Student: The target is a bacterial biphenyl 2,3-dioxygenase, or possibly one domain of it: MTEATDFVTVAPAADLPPGERLVFEYGRHWVVVFNVDGEYYAIEDCCTHEEYPLSEGTLRGYSIECAKHGANFDIRTGEVLAPPAIIPVKTYPVRIQDGQIQVAVPG

The starting binder is this nanobody: QVQLVESGGGMVQPGGSLRLSCAASGFTFSVFLLSWVRRAPGKGPEWVSTIRASSGGTSYADSVKGRFTISRDNAKNTLYLQMNSLKPEDTALYYCARVANFISGIKFSHWGQGTQVTVSS

Computed backbone of the complex, before any changes:
């Protein structure tokens, strides 16, 4: 795929302390960013089972559980860790540059 | 550093109109959902309206549908609320708020200081 991969500046890193999450919208994408002890991960904020926002779910380690029917996804890779979902969730590269959270999301 | 500053409030007679503005800074305005929330005297906060970051997606509380219009200008980092056919029960302190998440109930990460709207005959 030759998609544009320009990083979108979202918010200051101070806006997203460890253990918290931040949701934003860019183009057609809803994206949640997690801060796990200083590690940042971004995924499409949509459970692939019933299109329910994963940002509303419970995070245990790197496993985000969809609040609707309990599907689990690895926030690092997007892979399904527990049913009923069978399709991985899209992930996006995240970086901190000049104190800003930046996420590579196709426009 | 995140700032939301409301303006445009005032006193108006029933049936009148007002347009509120909210100037935003310290974050990428164009990628966040934004809401208007109001607090009437002696009451808790009441959600009024939300607008999606991309154009077109708006929602309203039943009490204001058809009378209020939320809009945004992403080039100016400004959120608006056009309030028409105002009623005394619309009297409240109106806040601009940045949405934190939105599924099981709208949650807000940052609020402005509010702008007062008073509707009285």

How does it sit on the target?

Tutor: It has no reliably predicted placement. Nothing here comes from an assay: structures and effects on binding are all computed. Residues are numbered sequentially along each chain, not by an antibody scheme, and every swap is in the binder.

Student: The first trial is S54K in CDR2, where the serine has no contacts we can trust. Is that bad news for binding?

Tutor: Yes, predicted binding suffers, so S54 stays. The variant has no dependable placement either, so contacts cannot explain the loss.

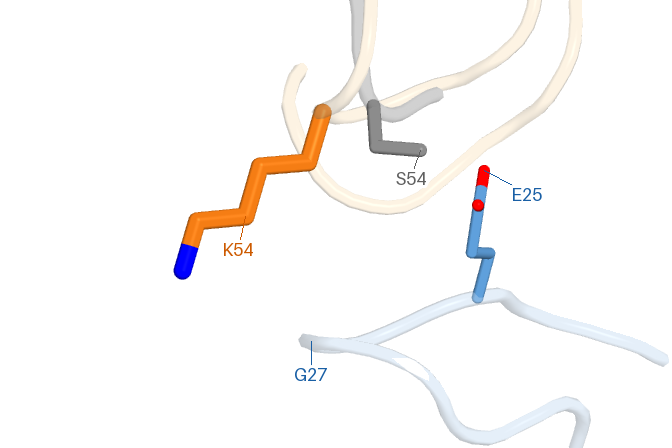
S54K beside target E25 and G27, with the old side chain gray, the new one orange and target residues blue. These views use one predicted model apiece and draw its polar contacts as dashes; only those that persist from model to model count as bonds in the text.

Student: Next is N101S/F102W in CDR3, again with the old contacts unknown. Is this a better binder than the start?

Tutor: Yes, it is predicted to be better, and it becomes the best design so far. A placement emerges, with W102 against target V23 and W30, and S101 grazing target E56. The larger ring may cover that hydrophobic patch well, but the swaps come together, so neither gets sole credit.

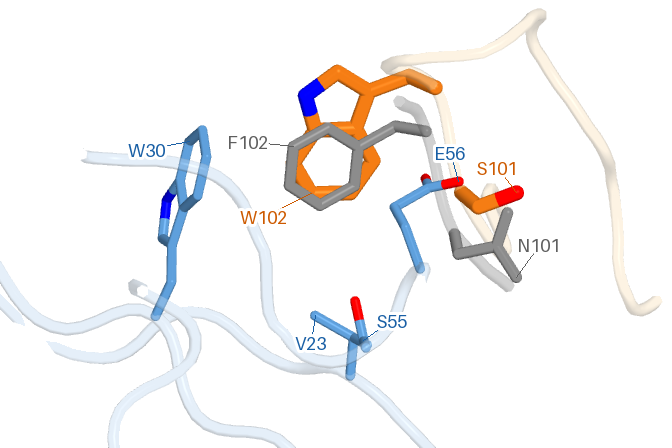
N101S/F102W with target V23, W30, S55 and E56.

Student: In CDR2, R52 forms a salt bridge with target E25 and rests against target W30. Would R52S be a gain or a loss?

Tutor: A predicted loss, so R52 stays. The placement becomes uncertain, probably because serine has neither the charge to pair with glutamate nor the length to reach the ring.

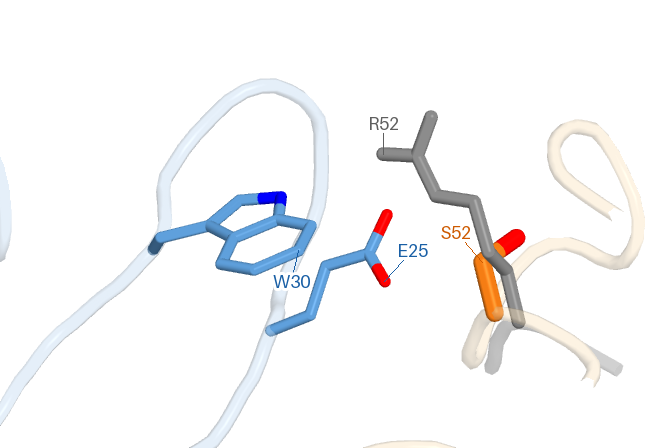
R52S with target E25 and W30.

Student: I103 in CDR3 nestles against target Y52, P53 and E56. Imagine changing only that, with I103G. How would affinity compare?

Tutor: Expected affinity is lower, and I103 is kept. No clear binding arrangement remains. Glycine removes the side chain that covers the tyrosine and proline, which likely costs hydrophobic contact and may loosen the loop.

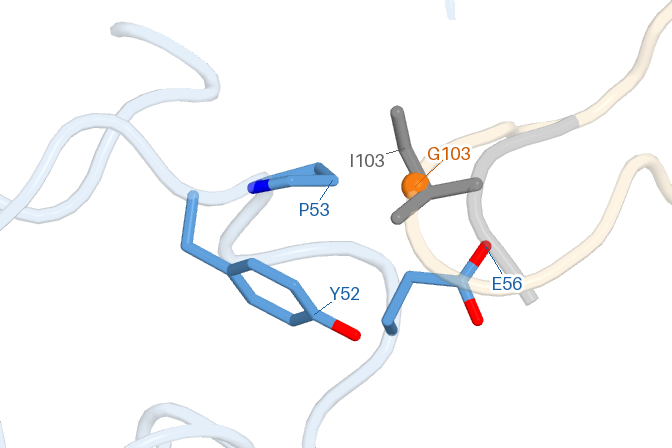
I103G with target Y52, P53 and E56.

Student: S54 now just brushes target E25. How should S54T rank against the best design so far?

Tutor: About level in the predictions, so serine stays. Threonine lightly contacts target E25 and G27. It keeps the hydroxyl, and its extra methyl seems to add little at this edge of the interface.

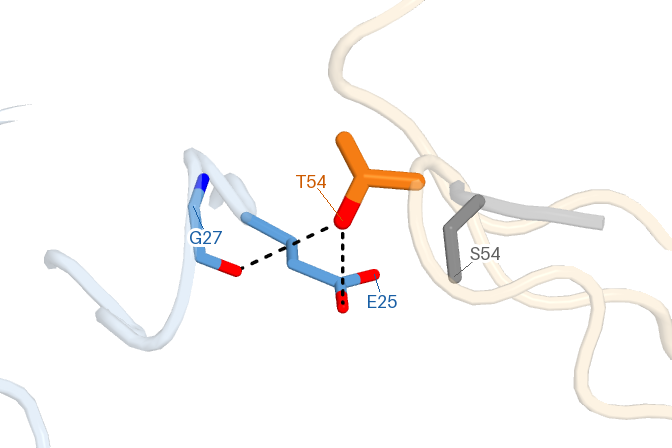
S54T with target E25 and G27.

Student: V31 in CDR1 lies against target F24, and its backbone hydrogen-bonds to the backbone of target E25. Is V31T bad news?

Tutor: Yes, predicted binding suffers badly, and V31 stays. The binder has no settled position. Threonine is nearly valine's shape, so the likely trouble is a polar hydroxyl replacing a methyl beside an aromatic ring.

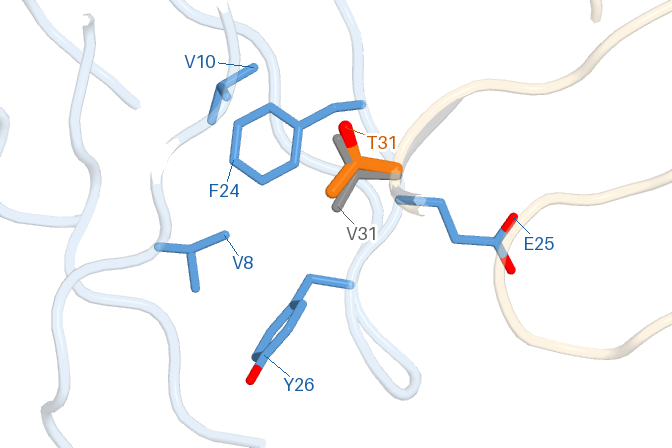
V31T laid onto the earlier design's pose, with target V8, V10, F24, E25 and Y26.

Student: V31H replaces the same valine beside target F24. Does that make a better binder?

Tutor: No, a far poorer one by prediction, and it is dropped. Its contacts cannot be assigned. Histidine offers a ring, but it is bulkier and more polar than valine, which may not suit a snug, nonpolar spot.

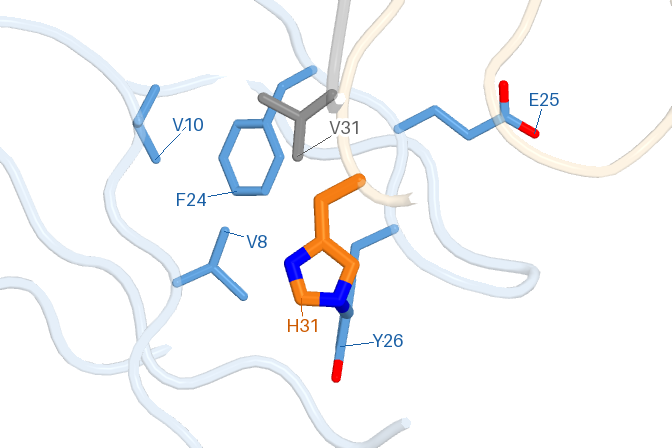
V31H with target V8, V10, F24, E25 and Y26.

Student: S101 in CDR3 only grazes target E56. Would S101F be a gain or a loss?

Tutor: A loss in modelled binding, so S101 remains. The placement turns doubtful. A large hydrophobic ring may crowd the loop, and it offers no hydrogen bond to the nearby glutamate.

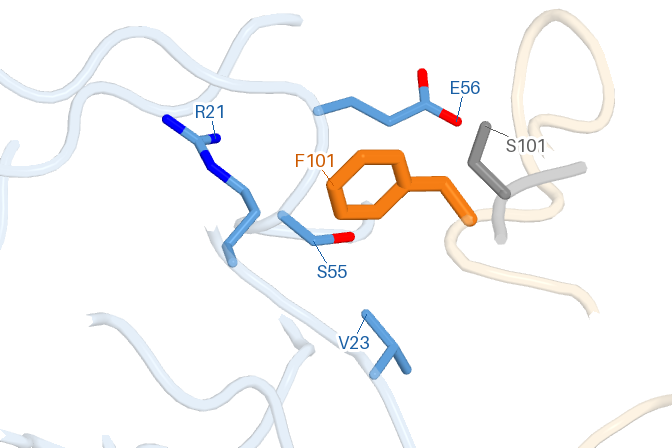
S101F with target R21, V23, S55 and E56.

Student: F32 in CDR1 presses on target V10 and L22, while R52 engages target E25 and W30. How would affinity compare with F32I/R52Y?

Tutor: It is predicted to be far lower, and neither swap is kept. There is no trustworthy placement. The pair removes both a ring from a hydrophobic patch and the charge behind a salt bridge, and this trial cannot apportion the damage.

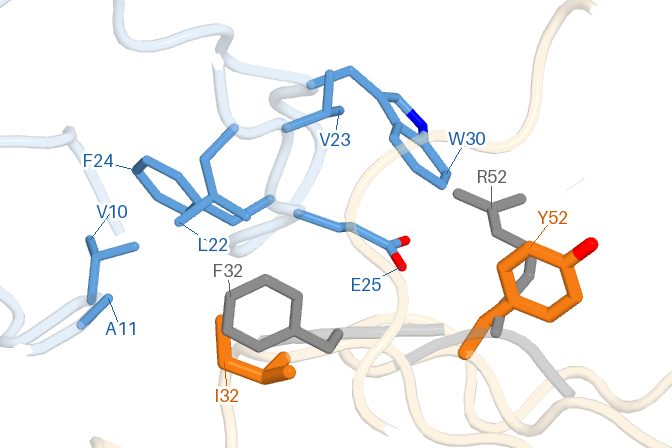
F32I/R52Y with target V10, L22, F24, E25 and W30.

Student: F32T alone replaces that ring on target V10 and L22. Where should it rank?

Tutor: Far below the best design so far in predicted binding, so F32 stays. The variant finds no definite position. Threonine is probably too small and polar to cover those aliphatic side chains.

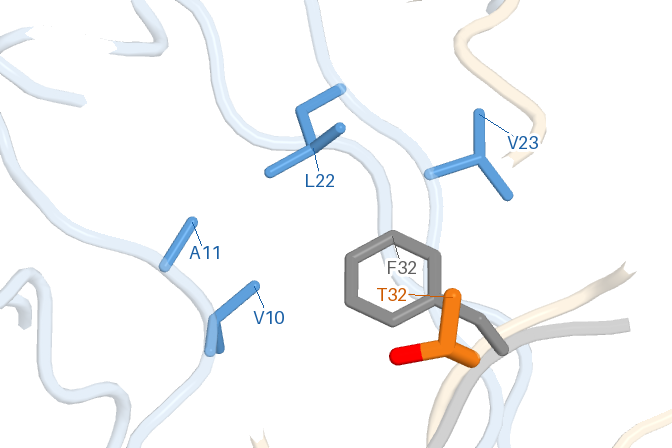
F32T with target V10, A11, L22 and V23.

Student: Its CDR1 neighbor L33 makes only glancing contact with target E25. Is L33D bad news?

Tutor: Yes, computed binding falls sharply, and L33 is retained. The new contacts are unclear. Aspartate may repel the target's glutamate or compete for the binder's R52, and the leucine may also support the loop.

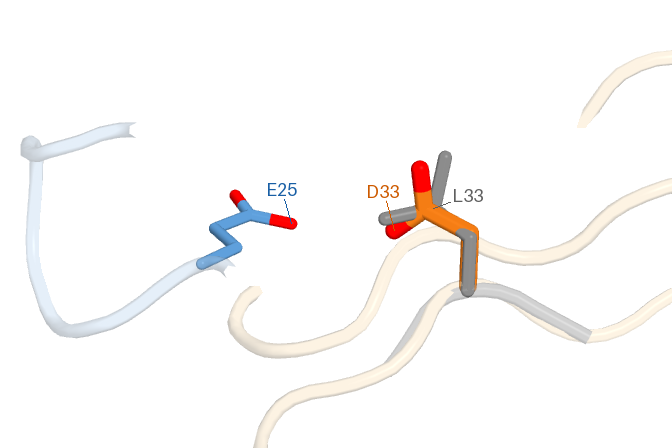
L33D laid onto the earlier design's pose, with target E25.

Student: Back to F32, on target V10 and L22. Is F32I by itself a better binder than the best design so far?

Tutor: No, it is predicted to be far poorer and is set aside. The placement is again unresolved, so this swap suffices for a large loss without R52Y. Since both isoleucine and threonine fail, the position seems to need the ring's reach or flat shape, beyond mere hydrophobicity.

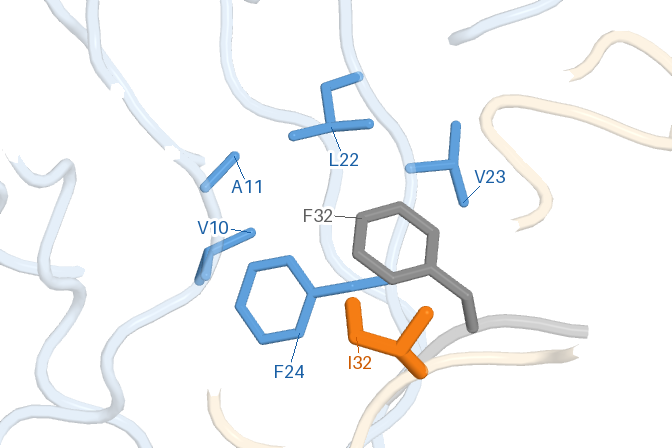
F32I with target V10, A11, L22, V23 and F24.

Student: F27 in CDR1 skims target V10, A11 and P12. Would F27L be a gain or a loss?

Tutor: A large predicted loss, so F27 stays. The variant cannot be placed with confidence. Such light contacts hardly explain the drop; perhaps the ring braces CDR1 from within in a way leucine cannot.

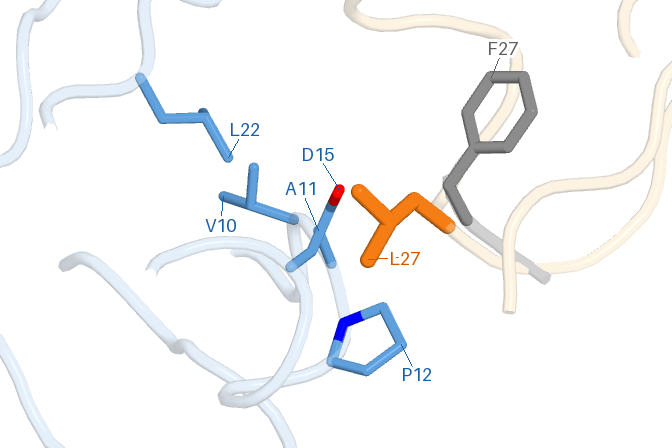
F27L laid onto the earlier design's pose, with target V10, A11, P12, D15 and L22.

Student: W102 in CDR3 leans on target V23 and W30. Imagine a version differing only by W102R. How would its affinity compare?

Tutor: Predicted affinity is far higher, making this the best design so far. R102 lies along target W30 and P53, forms a salt bridge with target D45 and hydrogen-bonds to that residue's backbone. Binder S101 also gains a hydrogen bond to target E56. Arginine apparently suits this mixed surface because its long side chain can still rest on rings while its charged tip reaches an aspartate.

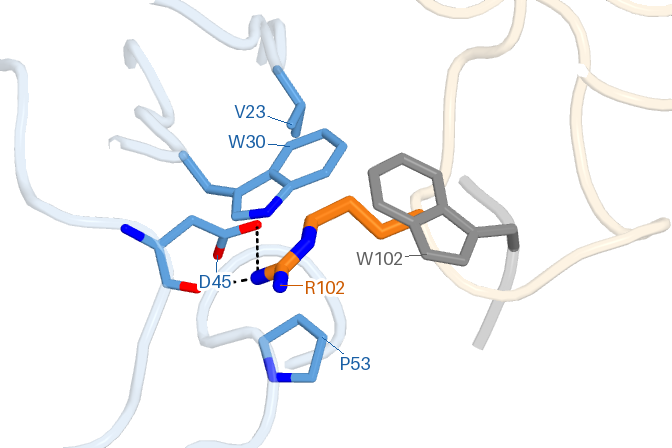
W102R with target V23, W30, D45 and P53.

Student: L34 in CDR1 has no consistent contact with the target. How should L34M rank?

Tutor: Level with the best design so far, by prediction, so L34 stays. Methionine makes no lasting contact either, and one hydrophobic side chain probably just stands in for another.

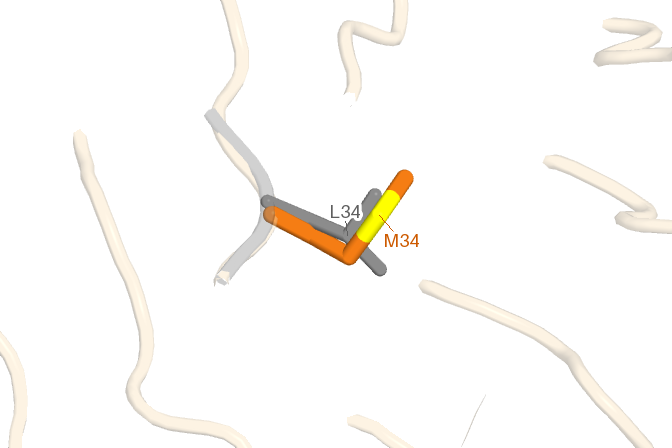
L34M, with no target residue close enough to be drawn.

Student: A100 in CDR3 lightly touches target V23. Is A100L bad news?

Tutor: Yes, modelled binding suffers, and alanine is kept. Leucine only brushes target R21 and V23. Its added bulk finds no close fit and may nudge the neighboring CDR3 residues out of position.

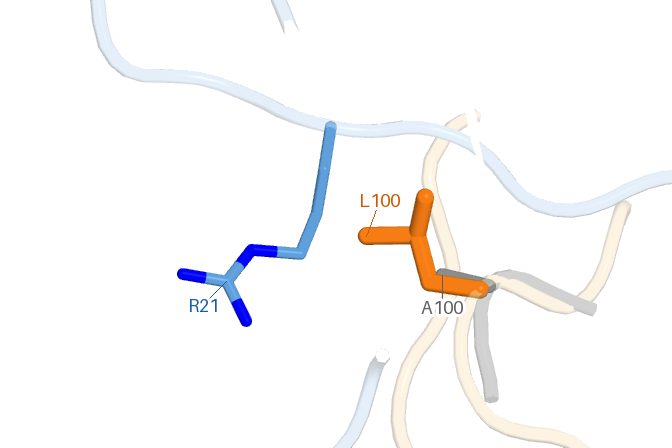
A100L with target R21.

Student: V31 still meets target F24 and pairs with the backbone of target E25. Is the V31K version a better binder?

Tutor: No, it is predicted to be far poorer, so valine remains. No convincing placement survives. Despite the nearby glutamate, a long charged side chain seems unwelcome. Threonine, histidine and lysine together suggest that this spot needs something compact and nonpolar.

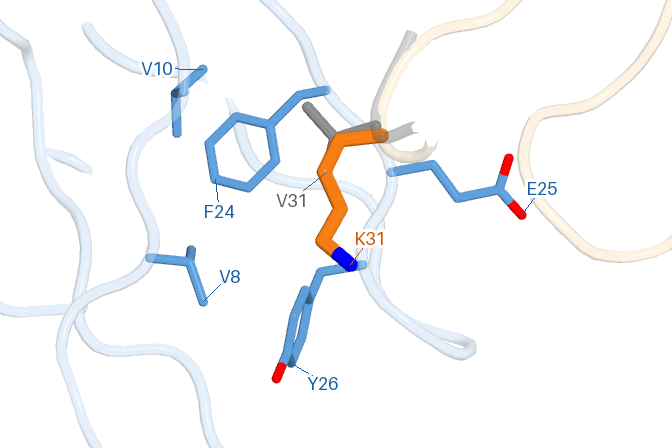
V31K with target V8, V10, F24, E25 and Y26.

Student: I106 in CDR3 makes no persistent contact with the target. Would I106G be a gain or a loss?

Tutor: A predicted gain, and it is carried forward. Glycine has no regular contact either, so the contacts don't explain this. It may let the loop bend more easily into its bound shape.

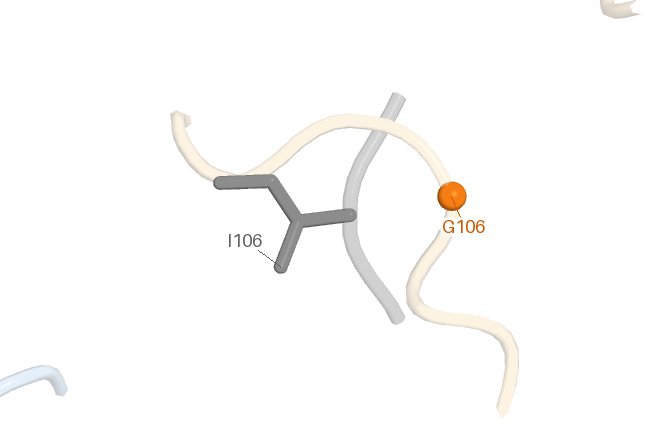
I106G, with no target residue close enough to be drawn.

Student: Which design comes out best overall?

Tutor: The one carrying N101S/F102R/I106G relative to the start. Its predicted binding is far better than the starting design's, though the modelled interface is only moderately certain. Its sequence is: QVQLVESGGGMVQPGGSLRLSCAASGFTFSVFLLSWVRRAPGKGPEWVSTIRASSGGTSYADSVKGRFTISRDNAKNTLYLQMNSLKPEDTALYYCARVASRISGGKFSHWGQGTQVTVSS

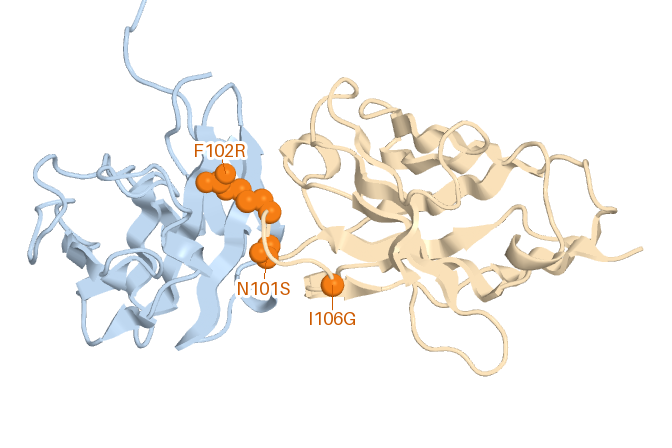
The final complex, with the target pale blue, the binder pale orange and side chains that differ from the start as orange spheres.

Student: What does this target want from a binder?

Tutor: The predictions favor closely fitted hydrophobic contacts, along with positive charges placed against particular acidic residues. In CDR1, that means compact, nonpolar V31 on target F24, aromatic F32 on target V10, L22 and F24, and L33 on target W30. Hydrogen bonds tie binder T28 to the backbone of target T9 and V10, and the backbones of binder V31 and A53 to target E25.

Arginines supply the salt bridges: R52 to target E25, R102 to target D45, and R98 to target D15, which also hydrogen-bonds with binder H110. In CDR3, the predictions also favor small, polar S101 beside target E56, hydrophobic I103 over target Y52 and P53, and glycine at 106, off the interface. Binder T28, A53, R98 and H110 are never swapped, so their roles rest on the modelled structure alone.

The predictions argue against polar residues at binder position 31, an acid at 33, extra bulk at 100 or 101, and trimming R52 or I103. They also disfavor losing the ring at 32 or at 27, even though F27 makes so little contact with the target.